# Designing a nanobody against acylphosphatase

The target is an acylphosphatase from Hyphomicrobiales.

Target sequence: MSVDLFAFHVRITGKVQGVSYRAWTRDEAVQLGLTGWVRNEGDGSVSALIVGTSKSTSAMLERLWDGPSGSKVRAVDPQAIILDRALDGFVIADTV

Starting nanobody, numbered sequentially along the chain: EVQLVESGGGLVQAGGSLRLSCVASGIDIEDRFLAWYRQPPGNERDWVATISKRGLYYADSVKGRFTVSRDNAKNTLYLQMNSLEPEDTATYYCWDQDTLIWGQGTLVTVSS

Folding the sequences together gives this model.
């Protein structure tokens, strides 16, 4: 049962750009053994894709509320997605 | 000892409703991060809904049809399922983040 993998696209809003939020997110995700990515969005939000077990993804969803010093998270909005290919590592992706 | 026991599953026609219950013992469910997952026959387990002290979250496939809630006095997590579709057929599990405990599941079968 613990081997099931889940994928979430997460939208994070608030004071989350220009405050090292993406670097913080990558570091937390790596600690939890997640794969995926994090990026800034043109509207000022941050998006992340997180892939892992129920334990690691749920832990990450809780941590995303914290953020680094200087951030102020207003919302964390996950959406489950179907992922049809393996991801390697956790990376900071280009702003779109 | 922590236990989560799901109930309320059964056979229902498309368009019908069911309410699932997850009775907890050994923990107090107030303010906890609790979730419903489901496993369709022959498929992997999918996330359905989460309740935490931060809010309520739903998979897109169930938004507007399912409602997660808790009754602290009865130490019970609920999943109200309305407008059921055959694609909702699955074994439904409740899950507690702090203990990592899964319930044993309750089967929901939606017939067309």
């Amino acid at each position: 049962m613990s081997v099931d993998l889940f994928a979430f696209h997460v939208r994070i809003t608030g004071k989350v750009q220009g405050v090292s939020y993406r670097a913080w997110t990558r570091d937390e995700a790596v600690q939890l053994g997640l794969t995926g990515w994090v990026r800034n969005e043109g509207d000022g939000s941050v998006s992340a894709l997180i892939v892992g077990t129920s334990k690691s993804t749920s832990a990450m969803l809780e941590r995303l509320w914290d953020g680094p010093s200087g951030s102020k998270v207003r919302a964390v909005d996950p959406q489950a997605i179907i992922l049809d290919r393996a991801l390697d590592g956790f990376v900071i992706a280009d702003t779109v | 000892e922590v236990q989560l026991v799901e109930s309320g599953g059964g056979l229902v026609q498309a368009g019908g409703s069911l309410r699932l219950s997850c009775v907890a013992s050994g923990i107090d469910i107030e303010d906890r991060f609790l979730a419903w997952y489901r496993q369709p026959p022959g498929n992997e387990r999918d996330w359905v809904a989460t309740i935490s002290k931060r809010g309520l979250y739903y998979a897109d496939s169930v938004k507007g049809r399912f409602t997660v809630s808790r009754d602290n006095a009865k130490n019970t997590l609920y999943l109200q399922m309305n407008s059921l579709e055959p694609e909702d057929t699955a074994t439904y599990y409740c899950w507690d983040q702090d203990t990592l405990i899964w319930g044993q599941g309750t089967l929901v079968t939606v017939s067309s």

All structures and outcomes here are computed predictions about the binding interface, not measurements.

## 1. F33H

Problem: Does F33H improve the nanobody's predicted binding?

Solution: No, it worsens it. The binder's F33, in CDR1, rests against S58 and E62 on a target helix. With histidine, the variant cannot be placed reliably. A smaller, more polar ring may cover this surface less well.

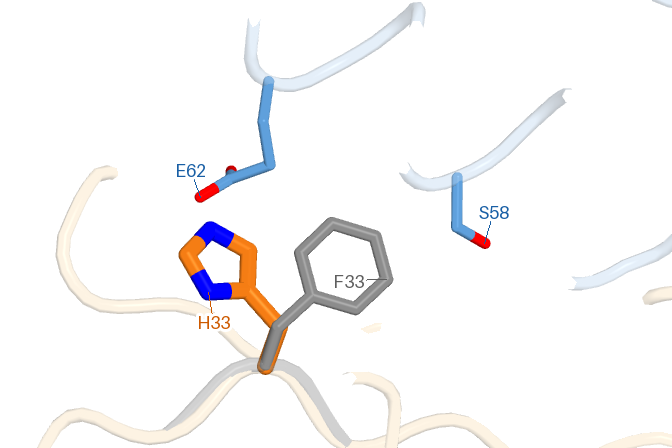
F33H overlaid on the baseline pose near target S58 and E62, with the old side chain gray, the new one orange and target residues blue. Dashes in these pictures mark polar contacts in a single prediction; the discussion ignores those that don't recur across predictions.

## 2. F33R

Problem: Which is predicted to bind more tightly, the F33R variant or the baseline?

Solution: The baseline. Arginine could in principle pair with target E62, but no dependable binding position emerges. A flexible, charged chain seems a poor substitute for the flat ring.

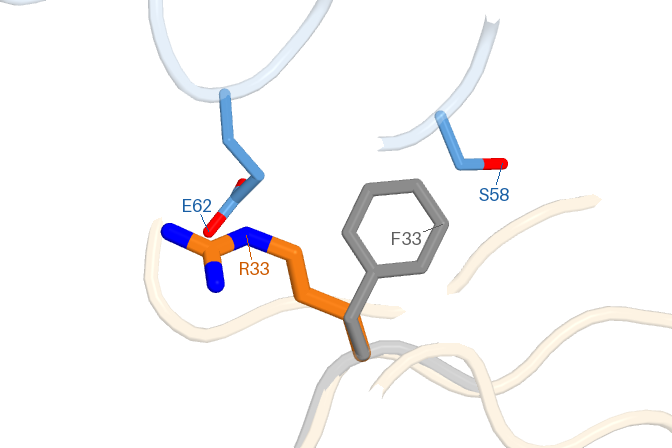
F33R overlaid on the baseline pose, with target S58 and E62.

## 3. R54P

Problem: Does R54P strengthen or weaken the modelled complex?

Solution: It weakens it. The binder's R54, in CDR2, lies against target W65, and with proline the arrangement becomes uncertain. Proline lacks arginine's reach and restricts the backbone, either of which could matter.

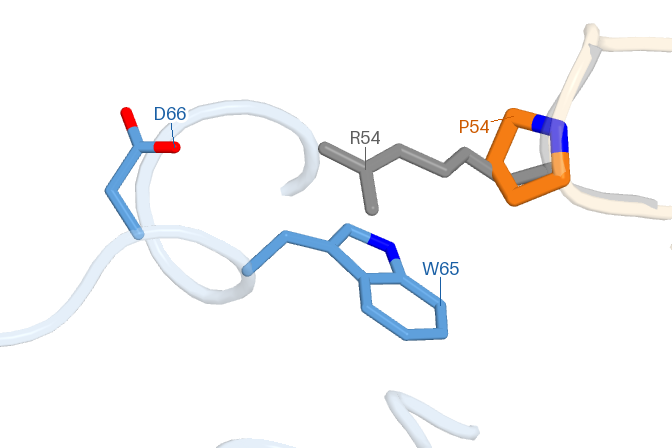
R54P overlaid on the baseline pose, with target W65 and D66.

## 4. Q97K

Problem: Is Q97K likely to hurt the interaction?

Solution: Yes, it is predicted to. The binder's Q97, in CDR3, touches target S58, while the lysine variant finds no settled fit. A positive charge may be hard to accommodate so close to the helix.

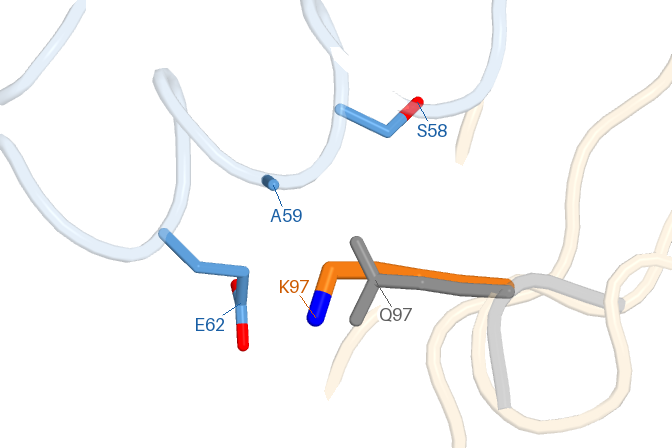
Q97K overlaid on the baseline pose, with target S58, A59 and E62.

## 5. F33L

Problem: Does F33L leave predicted binding better or worse than the baseline's?

Solution: Worse. Leucine keeps the position hydrophobic, yet its placement against target S58 and E62 is doubtful. Phenylalanine's shape appears to count as well as its greasiness.

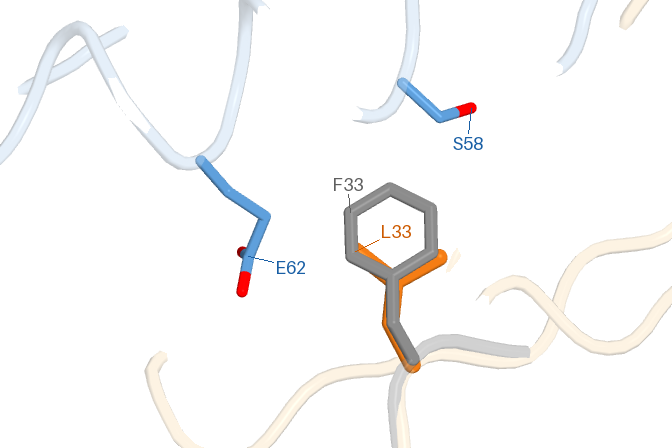
F33L overlaid on the baseline pose, with target S58 and E62.

## 6. F33N

Problem: What would you expect from applying F33N?

Solution: Expect weaker binding. The model gives no trustworthy complex. Asparagine is short and polar, and probably cannot replace the ring's broad contact with target S58 and E62.

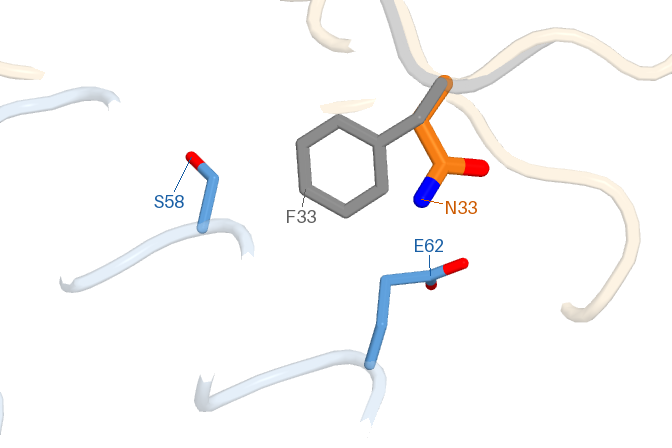
F33N overlaid on the baseline pose, with target S58 and E62.

## 7. Y58E

Problem: Does Y58E make for a better binder in the prediction?

Solution: No, a worse one. The binder's Y58, in CDR2, makes a backbone hydrogen bond to Q79 on a target strand. Glutamate could keep such a bond, so that contact does not explain why the variant's position becomes uncertain.

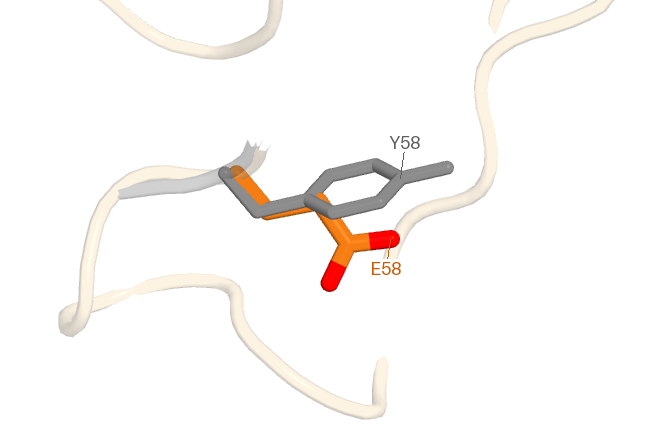
Y58E overlaid on the baseline pose, with no target residue close enough to draw.

## 8. Y58F

Problem: Which has the tighter computed binding, the Y58F variant or the baseline?

Solution: The baseline. Removing only the hydroxyl leaves the docking unreliable, although the bond to target Q79 uses the backbone. The contacts offer no reason.

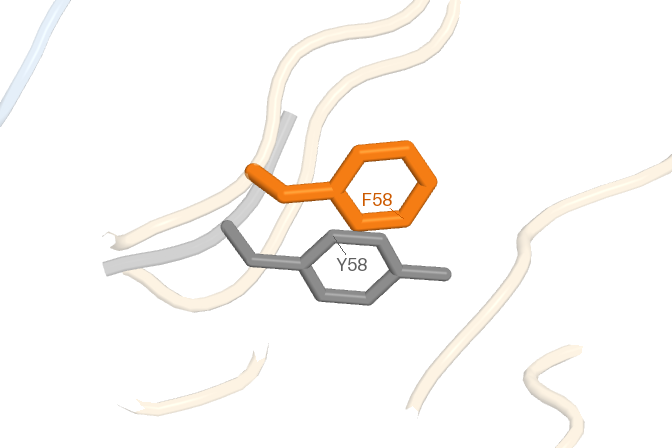
Y58F, with no target residue close enough to draw.

## 9. Y58I

Problem: Is Y58I predicted to strengthen or weaken the complex?

Solution: Weaken it. Branched isoleucine also yields no clear binding arrangement. Tyrosine may support the nanobody's own structure beside target Q79, though this is conjecture.

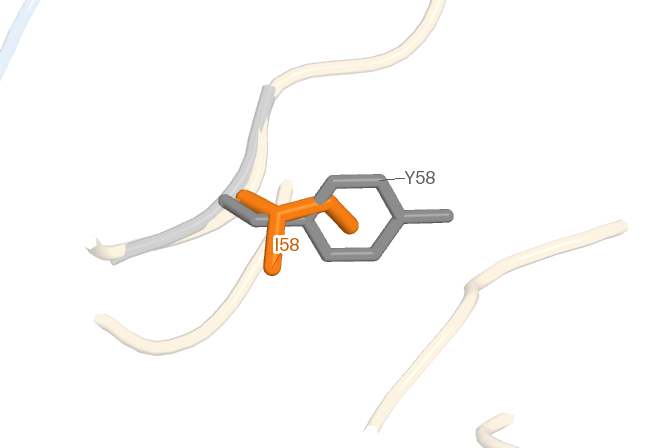
Y58I overlaid on the baseline pose, with no target residue close enough to draw.

## 10. L100E

Problem: Is L100E likely to harm the interaction?

Solution: No, it is predicted to help greatly. The binder's L100, in CDR3, lies against target K55. Glutamate keeps that contact and adds a salt bridge, while framework W47 loses touch with target A80. Giving the lysine an opposite charge plausibly explains the gain. L100E joins the baseline.

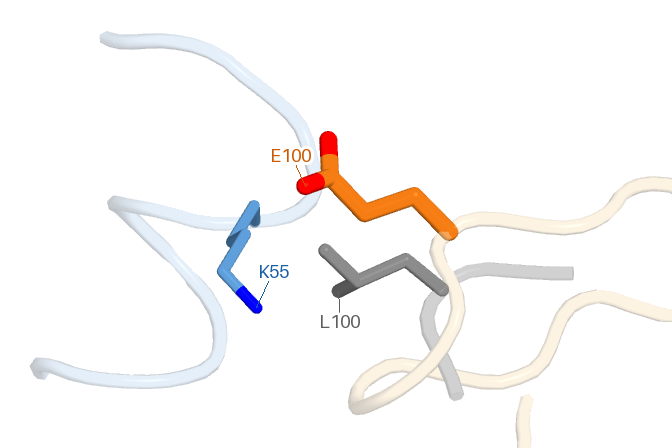
L100E, with target K55.

## 11. Y57M

Problem: Does Y57M leave modelled binding better or worse than the new baseline's?

Solution: Far worse. In this baseline, the binder's Y57, in CDR2, hydrogen-bonds to target W65 and leans on target P78. Methionine keeps the proline contact but loses the bond, and binder W47 regains target A80. Tyrosine's combination of ring and hydroxyl seems important.

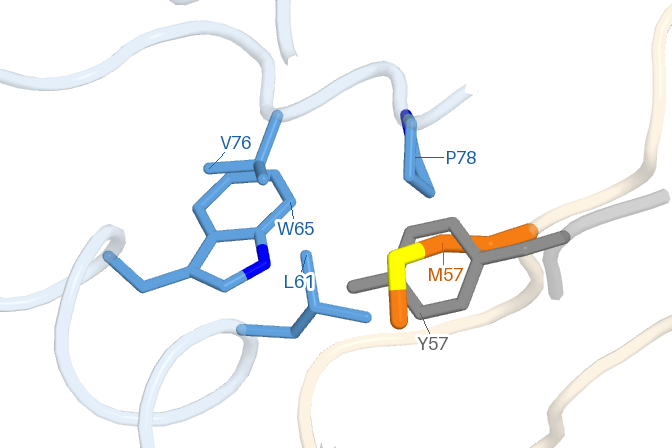
Y57M, with target L61, W65, V76 and P78.

## 12. Y57T

Problem: What would you expect if Y57T were applied?

Solution: Expect much weaker binding. The variant has no convincing fit. Threonine has a hydroxyl, but is probably too short to reach target W65 while covering target P78.

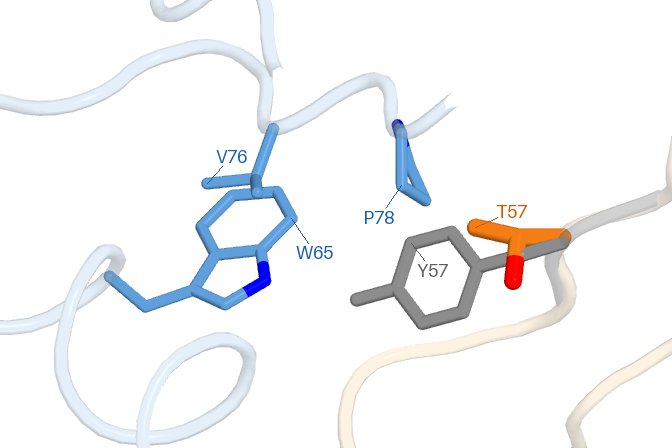
Y57T overlaid on the baseline pose, with target W65, V76 and P78.

## 13. R54L

Problem: Does R54L improve predicted binding?

Solution: No, it makes it far worse. Besides lying against target W65, the binder's R54 now forms a salt bridge with target D66. Leucine cannot supply that charge, and the complex is poorly defined. Together with R54P, this suggests a need for a long, positive side chain.

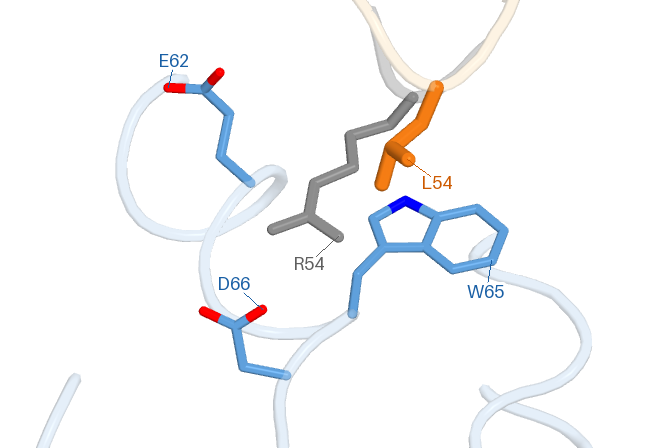
R54L overlaid on the baseline pose, with target E62, W65 and D66.

## 14. F33W

Problem: Which is expected to bind more tightly, the F33W variant or the baseline?

Solution: The baseline. Tryptophan keeps the contacts with target S58 and E62 and adds target L61, so contacts alone do not explain the decline. The larger ring may fit awkwardly, making phenylalanine the best match among those tried.

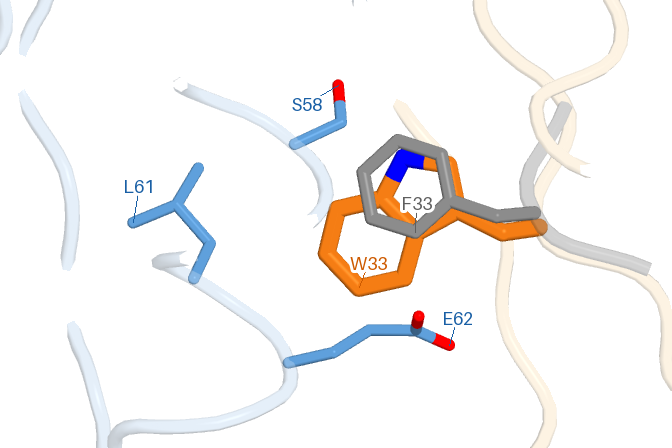
F33W, with target S58, L61 and E62.

## 15. G55A

Problem: Does G55A strengthen or weaken the predicted complex?

Solution: It strengthens it. The binder's G55, in CDR2, has no consistent target contact, whereas alanine just grazes target W65. The methyl group may add a little packing or steady the loop. G55A is kept alongside L100E.

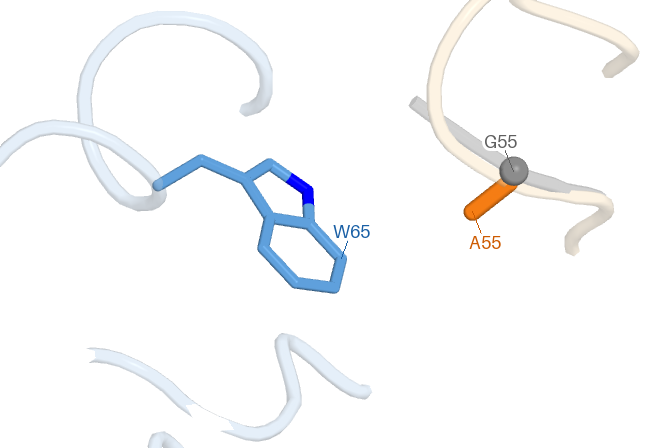
G55A, with target W65.

## 16. Q97F

Problem: Is Q97F likely to hurt the interaction?

Solution: No, the prediction says it should help. The binder's glutamine touches only target S58. Phenylalanine keeps that contact, reaches target F6, F8 and S54, and makes a backbone hydrogen bond to S54. An aromatic ring probably suits the target's phenylalanines better than glutamine or lysine does.

The surrounding interface shifts too. Binder F33 gains target L61, binder W47 gains target Q79, and binder S52 hydrogen-bonds to target E62. Binder Y37, W47 and W95 lose target F6, F8 and K55, respectively. Q97F joins the baseline.

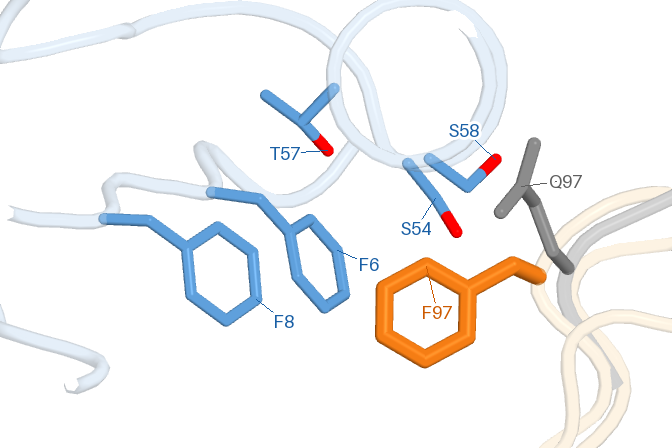
Q97F, with the old binder overlaid on the new pose and target F6, F8, S54, T57 and S58.

## 17. Y57L

Problem: Does Y57L leave computed binding better or worse than the baseline's?

Solution: Far worse. Leucine cannot reproduce the tyrosine's hydrogen bond to target W65, and the variant's position is in doubt. As with methionine and threonine, it likely cannot serve both W65 and P78 on the target.

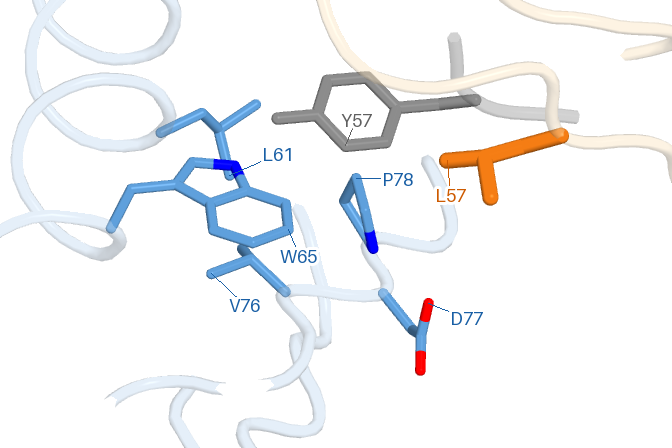
Y57L, with target L61, W65, V76, D77 and P78.

## What this target wants from a binder

The best design carries G55A/Q97F/L100E. It is predicted to bind far better than the start, with a confidently modelled interface.

Final sequence: EVQLVESGGGLVQAGGSLRLSCVASGIDIEDRFLAWYRQPPGNERDWVATISKRALYYADSVKGRFTVSRDNAKNTLYLQMNSLEPEDTATYYCWDFDTEIWGQGTLVTVSS

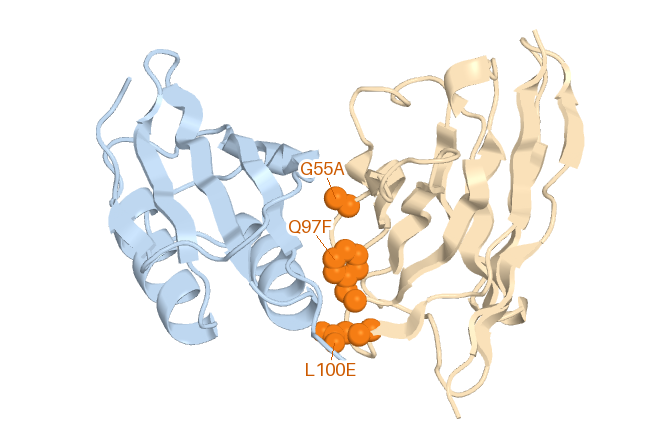
The final complex, with the target pale blue, the binder pale orange and side chains that differ from the start as orange spheres.

The predictions favor aromatic rings matched to their sites. Binder F97 meets target F6 and F8, binder F33 covers target S58, L61 and E62, and binder Y57 links target W65 and P78. A small alanine at binder position 55 adds contact with target W65.

They also favor a positive charge at binder position 54, where arginine pairs with target E62 and D66, and glutamate over leucine at position 100. In the final model, however, binder E100 rests against target S54 without its earlier salt bridge to K55, so that explanation remains tentative.

Binder Y58 and D60 hold target Q79 through hydrogen bonds. Binder D60, W47, S52 and W95 all contribute contacts, but their preferences are untested.

The predictions argue against lysine at binder position 97 and against replacing binder F33, R54, Y57 or Y58. At those positions, even similar chemistry or an extra contact is no assurance of better predicted binding.